Designing a Minibinder for a Cyclic Nucleotide-Binding Domain-Containing Protein

The target is a cyclic nucleotide-binding domain-containing protein, or possibly one domain of it. Its site consists mostly of loops, which an 88-residue minibinder meets with its first two helices.

Target sequence: MADSISLADKLATFGDYWSPRTITTFNDCDVMVVKVKGEFTWHKHDDTDDFFLVLKGHLDIEMRDRTVTLGPGELYVVPKGVEHRPVAREEVHLMLIEPTGTPNTGDTATAAARKLA

Starting binder: GEENYDPEEMDENLAQFVGMYRAYRRKGDERQARIAAEGVIGANVEAYAKAVKQAPKEEQEKHAEFLRRLLPAELEPYFVTFLRLLAQ

This is the structural model for those sequences.
């Protein structure tokens, strides 16, 4: 096994959407990769910022008052408490960073379980 | 690249997204439920069909039965879409 992590190799191990995989940890945070396509539900995280880095494709991050568009190599951090909705009109590959245990919807009643890659 | 299909993982992910849909329905949040169905479940049914198509026919039938049993009645059009994609 190589000591470095290939994001492309990790992304090649799954084909579903909106289901992040933790590829490593950094302090108390998960570093994850995910494929997305379509639209996600409106959500916010009251206690954590939401980090998005685009690896492939273009992602719109819709907020109630504006939209931020990210292409490959671009990142944006949605501040805690700001409601947002990611929208992908094509398959988009992302790296995410968040504190371990953060629910993807901001609400444990609707959140997906943590997955490793 | 190479397909790295894990049928148990994809089954689990679909079940979680149907759970998310149902949670929004229980809250009476019809807009978020619609987004979960169209934007999340719909996209994943397409990805699931693509992965299942590569499996032997017996396995394909098992996954089709899983999806049929998983989806609530009002989401049956996504099962029809799955069958159509599988037949292509």
């Amino acid at each position: 096994m190589a000591d470095s992590i290939s994001l492309a190799d990790k992304l090649a191990t799954f084909g579903d959407y909106w289901s992040p995989r933790t590829i490593t940890t950094f302090n108390d945070c998960d570093v994850m990769v995910v494929k997305v396509k379509g639209e996600f539900t409106w959500h916010k995280h009251d206690d954590t910022d939401d980090f998005f880095l685009v690896l492939k494709g273009h992602l719109d991050i819709e907020m109630r008052d504006r939209t931020v568009t990210l292409g490959p190599g671009e990142l944006y951090v949605v501040p805690k408490g700001v409601e947002h909705r990611p929208v992908a009109r094509e398959e988009v590959h992302l790296m995410l960073i968040e504190p371990t245990g953060t629910p993807n919807t901001g609400d444990t009643a609707t959140a997906a379980a943590r997955k490793l890659a | 690249g190479e397909e790295n299909y894990d049928p148990e993982e994809m089954d689990e992910n679909l079940a979680q997204f149907v759970g998310m849909y149902r949670a929004y329905r229980r809250k009476g949040d019809e807009r978020q439920a619609r987004i979960a169905a169209e934007g999340v479940i719909g996209a994943n049914v397409e990805a699931y069909a693509k992965a299942v198509k590569q499996a032997p026919k017996e396995e394909q039938e098992k996954h089709a039965e899983f999806l049929r049993r998983l989806l609530p009645a009002e989401l049956e059009p996504y099962f029809v879409t799955f069958l159509r994609l599988l037949a292509q």

Nothing here is measured: all structures and outcomes are computed predictions. Each step tests a binder mutation against the baseline, the best design so far.

1. If you try E9Y in the binder, what do you anticipate for binding? Result: Essentially no predicted change. In helix 1, E9 forms a salt bridge with target R21, whereas tyrosine rests against R21 and K115. Contacts also come and go elsewhere, and the exchanges may balance. The baseline keeps E9.

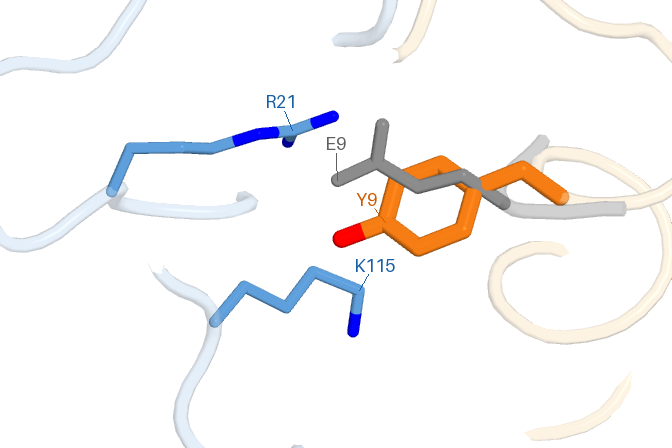
E9Y, with the old side chain in gray, the new one in orange, and target R21 and K115 in blue. Only one of the repeated predictions is pictured each time, with dashes for its possible hydrogen bonds; the text counts only contacts that most of the models share.

2. Does A47M tighten or loosen the modelled complex? Result: It loosens the modelled complex. A47 in helix 2 sits against target Y17, and methionine also reaches G15. The added contact does not explain the decline, though a long, flexible side chain may be costly to hold there. A47 stays.

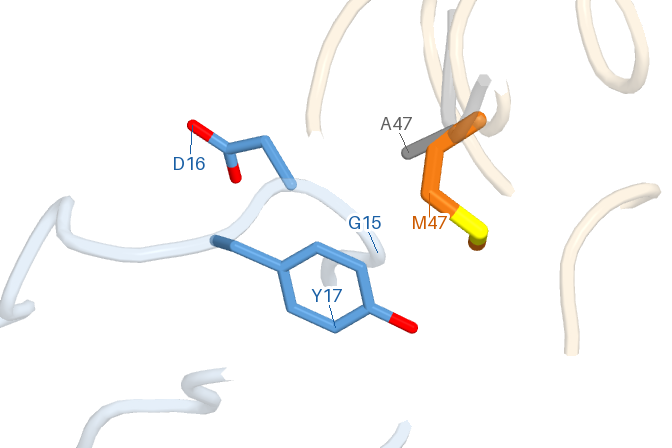
A47M beside target G15, D16 and Y17.

3. What is your call on A23V: keep, cut or indifferent? Result: Indifferent; predicted binding is flat. Either side chain touches target T110 from helix 1, so the extra bulk seems to add little. Binder F17 loses contact with target S19. The baseline is unchanged.

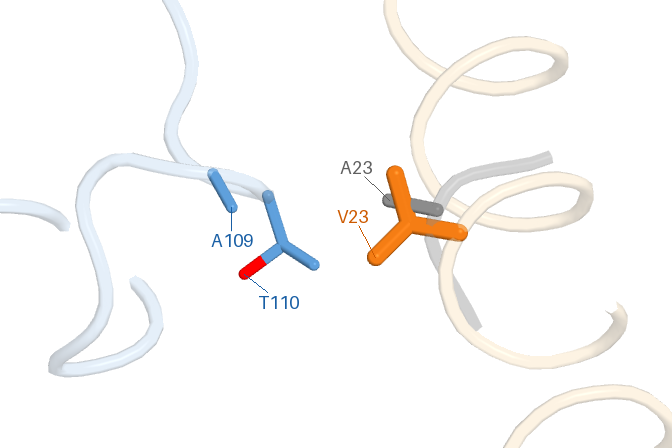
A23V beside target A109 and T110.

4. What is the expected effect of I35K? Result: It is expected to diminish binding greatly. I35 in helix 2 lies against target F40 and T41, but the lysine variant cannot be placed reliably on the target. Burying a charge beside an aromatic ring is a plausible cause. I35 stays.

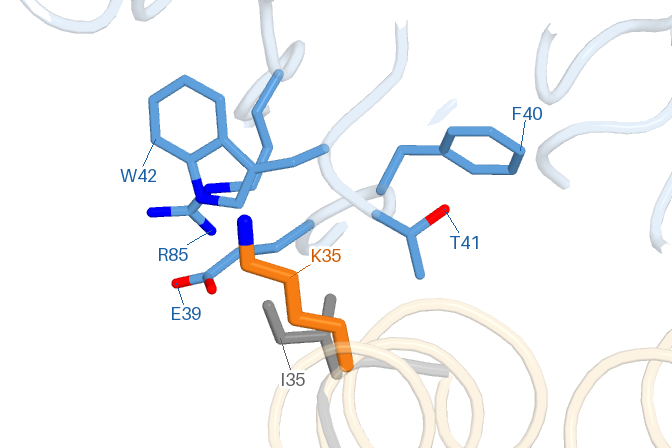
I35K laid onto the earlier design's pose, with target E39, F40, T41, W42 and R85.

5. In which direction, if any, does M20L move binding? Result: Downward; predicted binding deteriorates. From helix 1, methionine reaches target F40, T105 and T110, while leucine only grazes T41. Binder F17 and Y24 also lose packing. The shorter, branched leucine probably cannot follow the same path, and M20 stays.

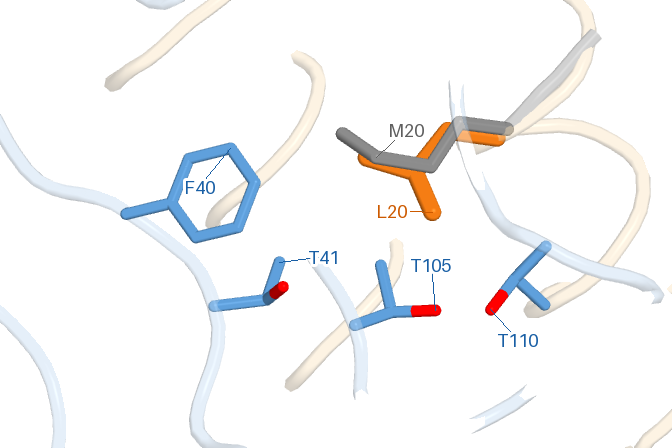
M20L among target F40, T41, T105 and T110.

6. How is Q32N expected to bind relative to the baseline? Result: Likely better, by prediction. Both amides, on helix 2, touch target T41 and W42 and hydrogen-bond to the W42 backbone. With asparagine, binder R31 also meets W42, suggesting that the shorter side chain lets the helix settle closer. Q32N is carried forward.

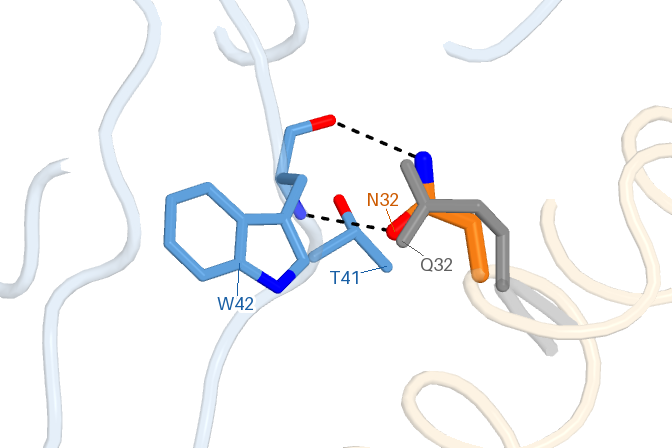
Q32N beside target T41 and W42.

7. What outcome do you anticipate from A43P? Result: A predicted improvement. Alanine in helix 2 only brushes target Y17 and K37, while proline sits against both. Proline often disrupts helices, but here its rigid ring may fill a gap or favor a useful backbone shape. A43P joins the baseline.

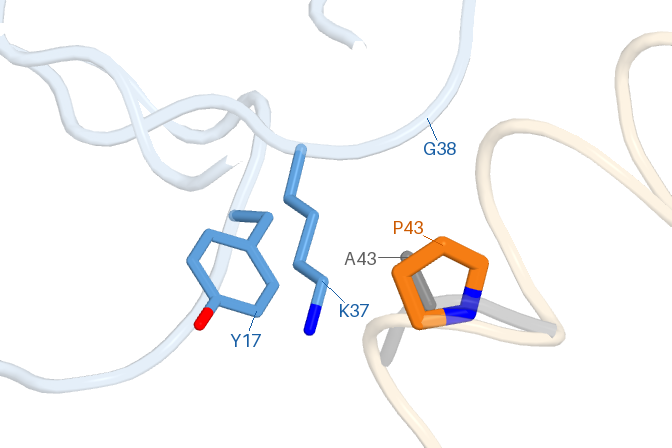
A43P beside target Y17, K37 and G38.

8. In the model, does K27Y tighten or loosen the complex? Result: It loosens the modelled complex sharply. K27 in helix 1 forms a salt bridge with target D107, and the variant has no dependable docked position. Losing the charge, adding a bulky ring, or both could be responsible. K27 stays.

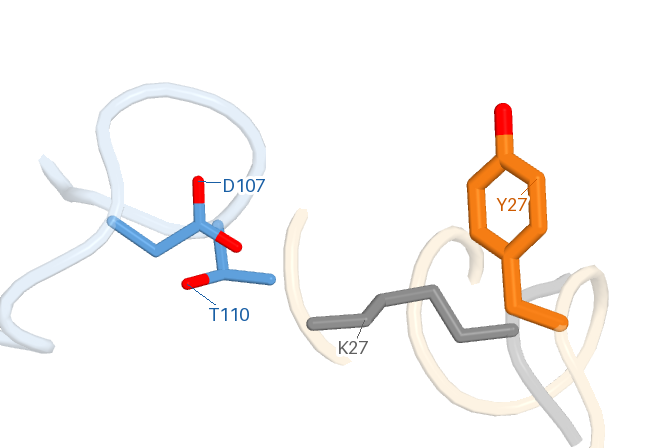
K27Y laid onto the earlier design's pose, with target D107 and T110.

9. Keep, cut or indifferent: what about E65R? Result: Indifferent; computed binding is flat. Neither residue at this helix 3 position holds a contact with the target, which probably explains why reversing the charge matters little. The baseline keeps E65.

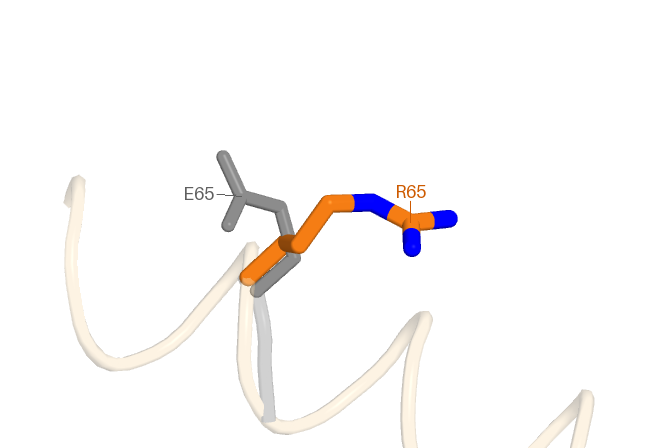
E65R, with no target residue close enough to draw.

10. What effect should Q16R have on binding? Result: It is expected to have essentially none. Arginine preserves the helix 1 contact with target A113, but loses glutamine's hydrogen bond to that backbone and brings a positive charge near target K115. The position appears tolerant, and the baseline retains Q16.

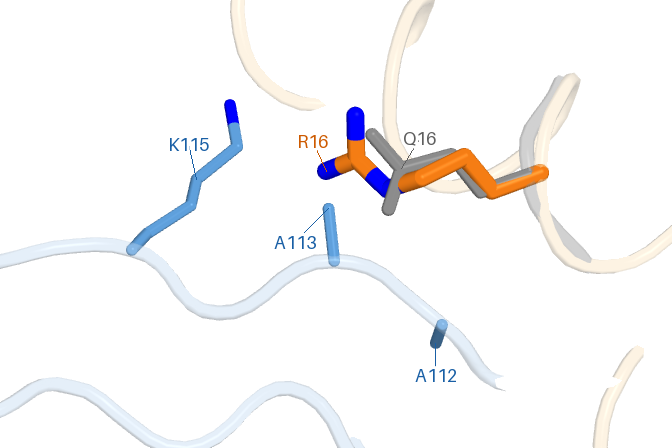
Q16R beside target A112, A113 and K115.

11. Which way, if any, does binding move with V80R? Result: No directional change is predicted. In helix 4, neither valine nor arginine engages the target consistently, so the interface probably feels little of the swap. V80 stays.

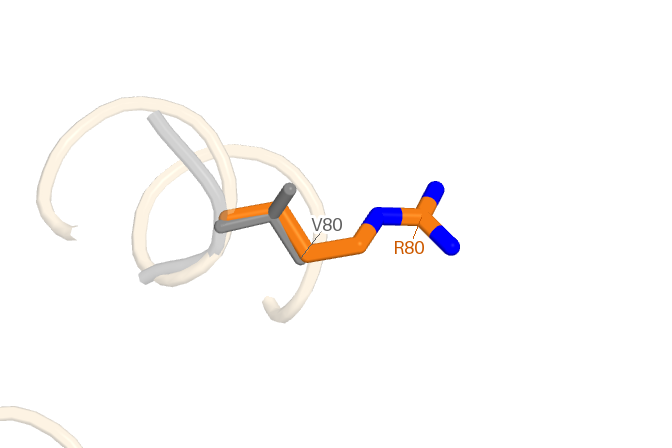
V80R, with no target residue close enough to draw.

12. How is F17I expected to compare with the baseline? Result: Predicted binding improves. F17 in helix 1 leans on target W18 and S19, while isoleucine makes no lasting target contact. Binder N13 now lies against target D16 and S19, trading its hydrogen bond to D16 for one to the target Y17 backbone. Binder E9 loses its salt bridge with target R21. The benefit may be indirect, with removal of the ring letting N13 seat better. F17I is carried forward.

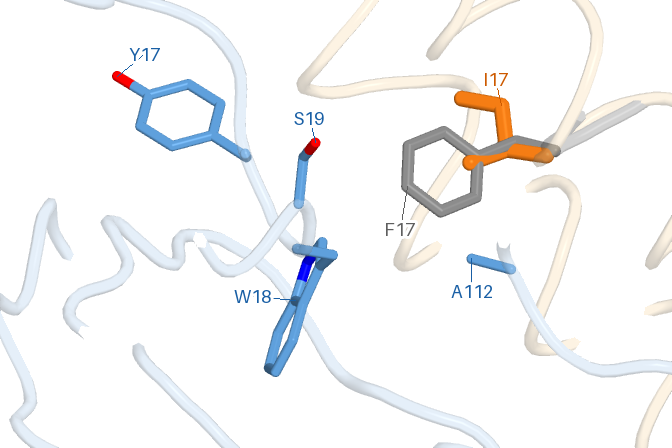
F17I near target Y17, W18, S19 and A112.

13. If you try Y24Q, what do you anticipate? Result: A predicted decline. Y24 in helix 1 hydrogen-bonds to target T41 and presses against T41 and T110; glutamine maintains none of this. Binder K27 also loses its bridge to target D107, and binder R31 leaves target W42, so the ring may brace the whole region. Y24 stays.

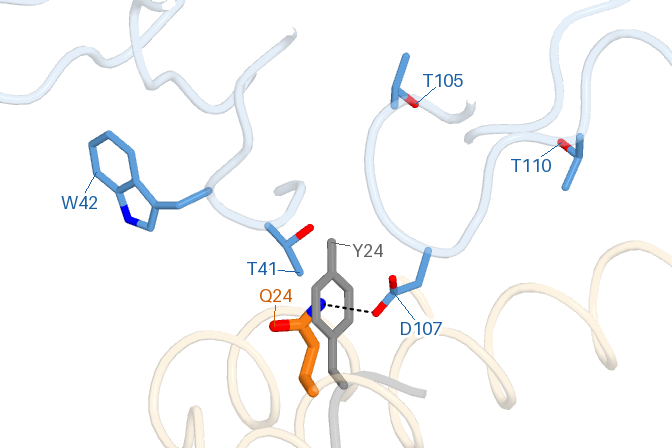
Y24Q among target T41, W42, T105, D107 and T110.

14. Does E58A tighten or loosen the complex? Result: Neither; the modelled complex is about as stable. This helix 3 glutamate has no regular target partner to lose, and alanine finds none. The baseline is unchanged.

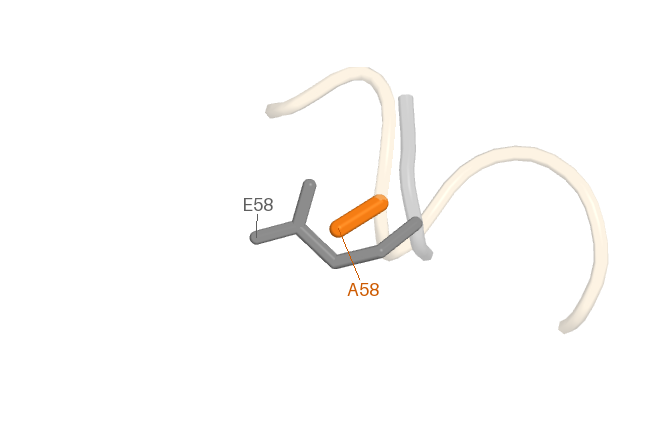
E58A, with no target residue close enough to draw.

15. What is your call on G42L? Result: Indifferent; predicted binding is level. Neither residue makes a persistent target contact from helix 2. Neighboring binder P43 loses its packing against target Y17 at no evident cost, suggesting that this contact alone does not explain proline's advantage. G42 stays.

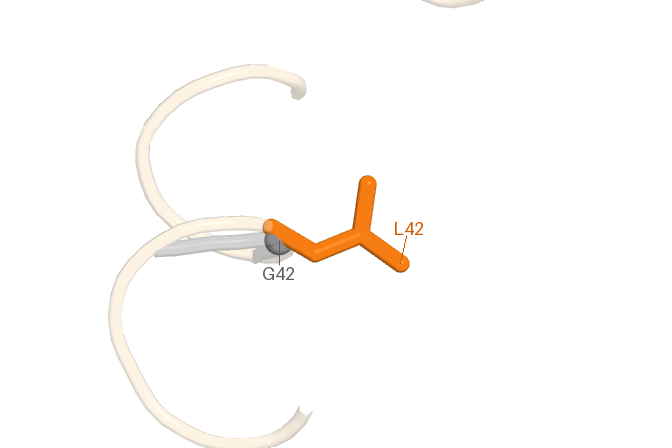
G42L, with no target residue close enough to draw.

16. In short, what is the expected effect of N44K? Result: A large loss of binding is expected. N44 in helix 2 rests on target Y17 and hydrogen-bonds to its backbone. With lysine, the binder's placement becomes uncertain. A long, charged side chain probably cannot reproduce the short amide's geometry. N44 stays.

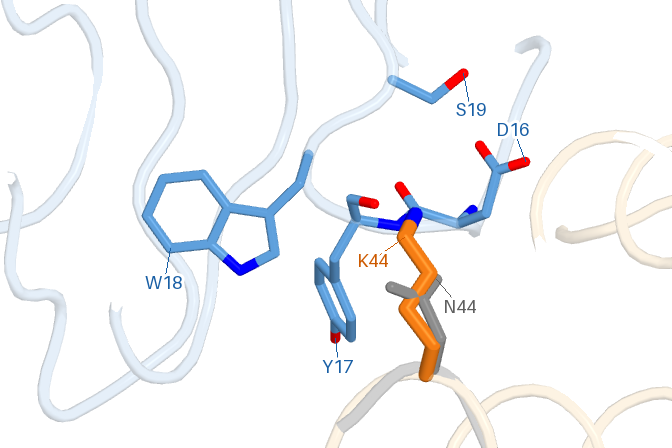
N44K laid onto the earlier design's pose, with target D16, Y17, W18 and S19.

17. In which direction, if any, does P43N shift binding? Result: Downward, in the prediction. Asparagine keeps the helix 2 contact with target K37 and hydrogen-bonds to its backbone, but leaves target Y17. Binder N13 loses its bond to the Y17 backbone, and binder M20 parts from target F40. New polar contacts, from binder E9 to target R21 and binder N13 to target S19, apparently do not make up for the altered fit. P43 stays.

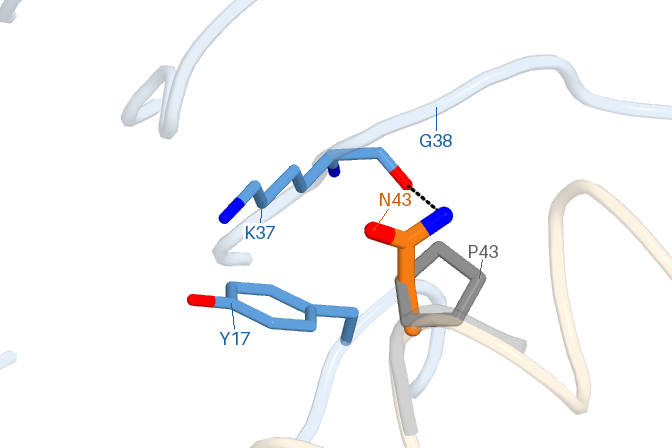
P43N beside target Y17, K37 and G38.

18. What do you expect of N32F relative to the baseline? Result: Predicted binding is severely impaired. N32 in helix 2 fits against target T41 and W42, while the variant finds no reliable binding arrangement. Phenylalanine's side chain cannot hydrogen-bond to the W42 backbone and is probably too large for a spot that prefers asparagine even to glutamine. N32 stays.

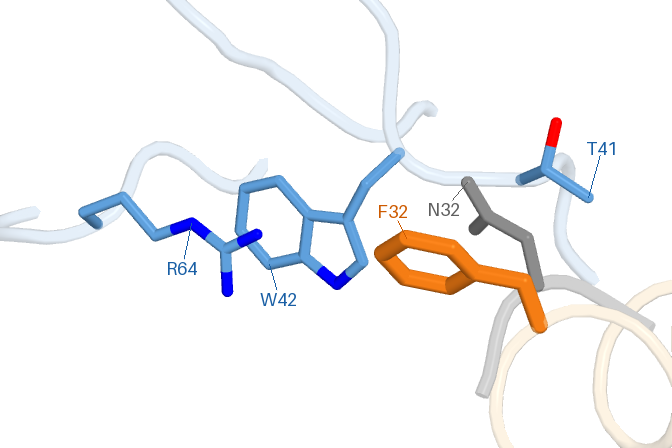
N32F with target T41, W42 and R64.

The best design overall is F17I/Q32N/A43P. It is predicted to bind far better than the start, and its interface is modelled with confidence.

Final binder: GEENYDPEEMDENLAQIVGMYRAYRRKGDERNARIAAEGVIGPNVEAYAKAVKQAPKEEQEKHAEFLRRLLPAELEPYFVTFLRLLAQ

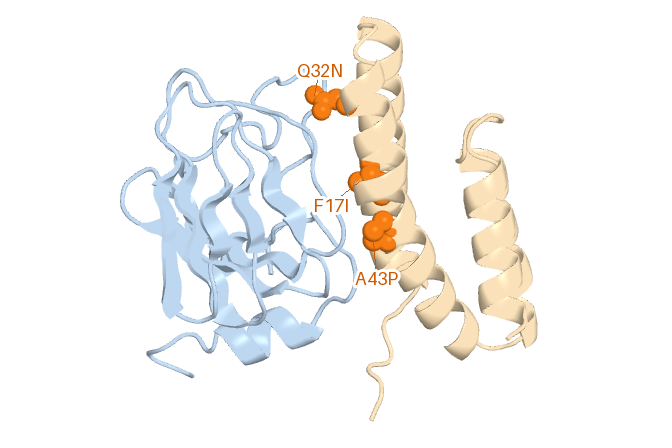
The final complex, with the target in pale blue, the binder in pale orange and the F17I/Q32N/A43P side chains as orange spheres.

What does this target want from a binder? Around target F40, T41 and W42, the predictions favor a flexible methionine at binder position 20, a hydrogen-bonding aromatic at 24, a short amide at 32 and a hydrophobic side chain at 35. They also favor lysine at 27, opposite target D107. Around target Y17, they prefer compact binder residues: proline at 43, asparagine at 44 and alanine at 47. At binder position 17, isoleucine does better than phenylalanine despite touching the target less.

The predictions argue most strongly against lysine at binder positions 35 and 44, tyrosine at 27 and phenylalanine at 32. The mutations tried in helices 3 and 4 offer no computed gain. An extra contact is no guarantee of one either, so judge each side chain by what happens to its neighbors as well.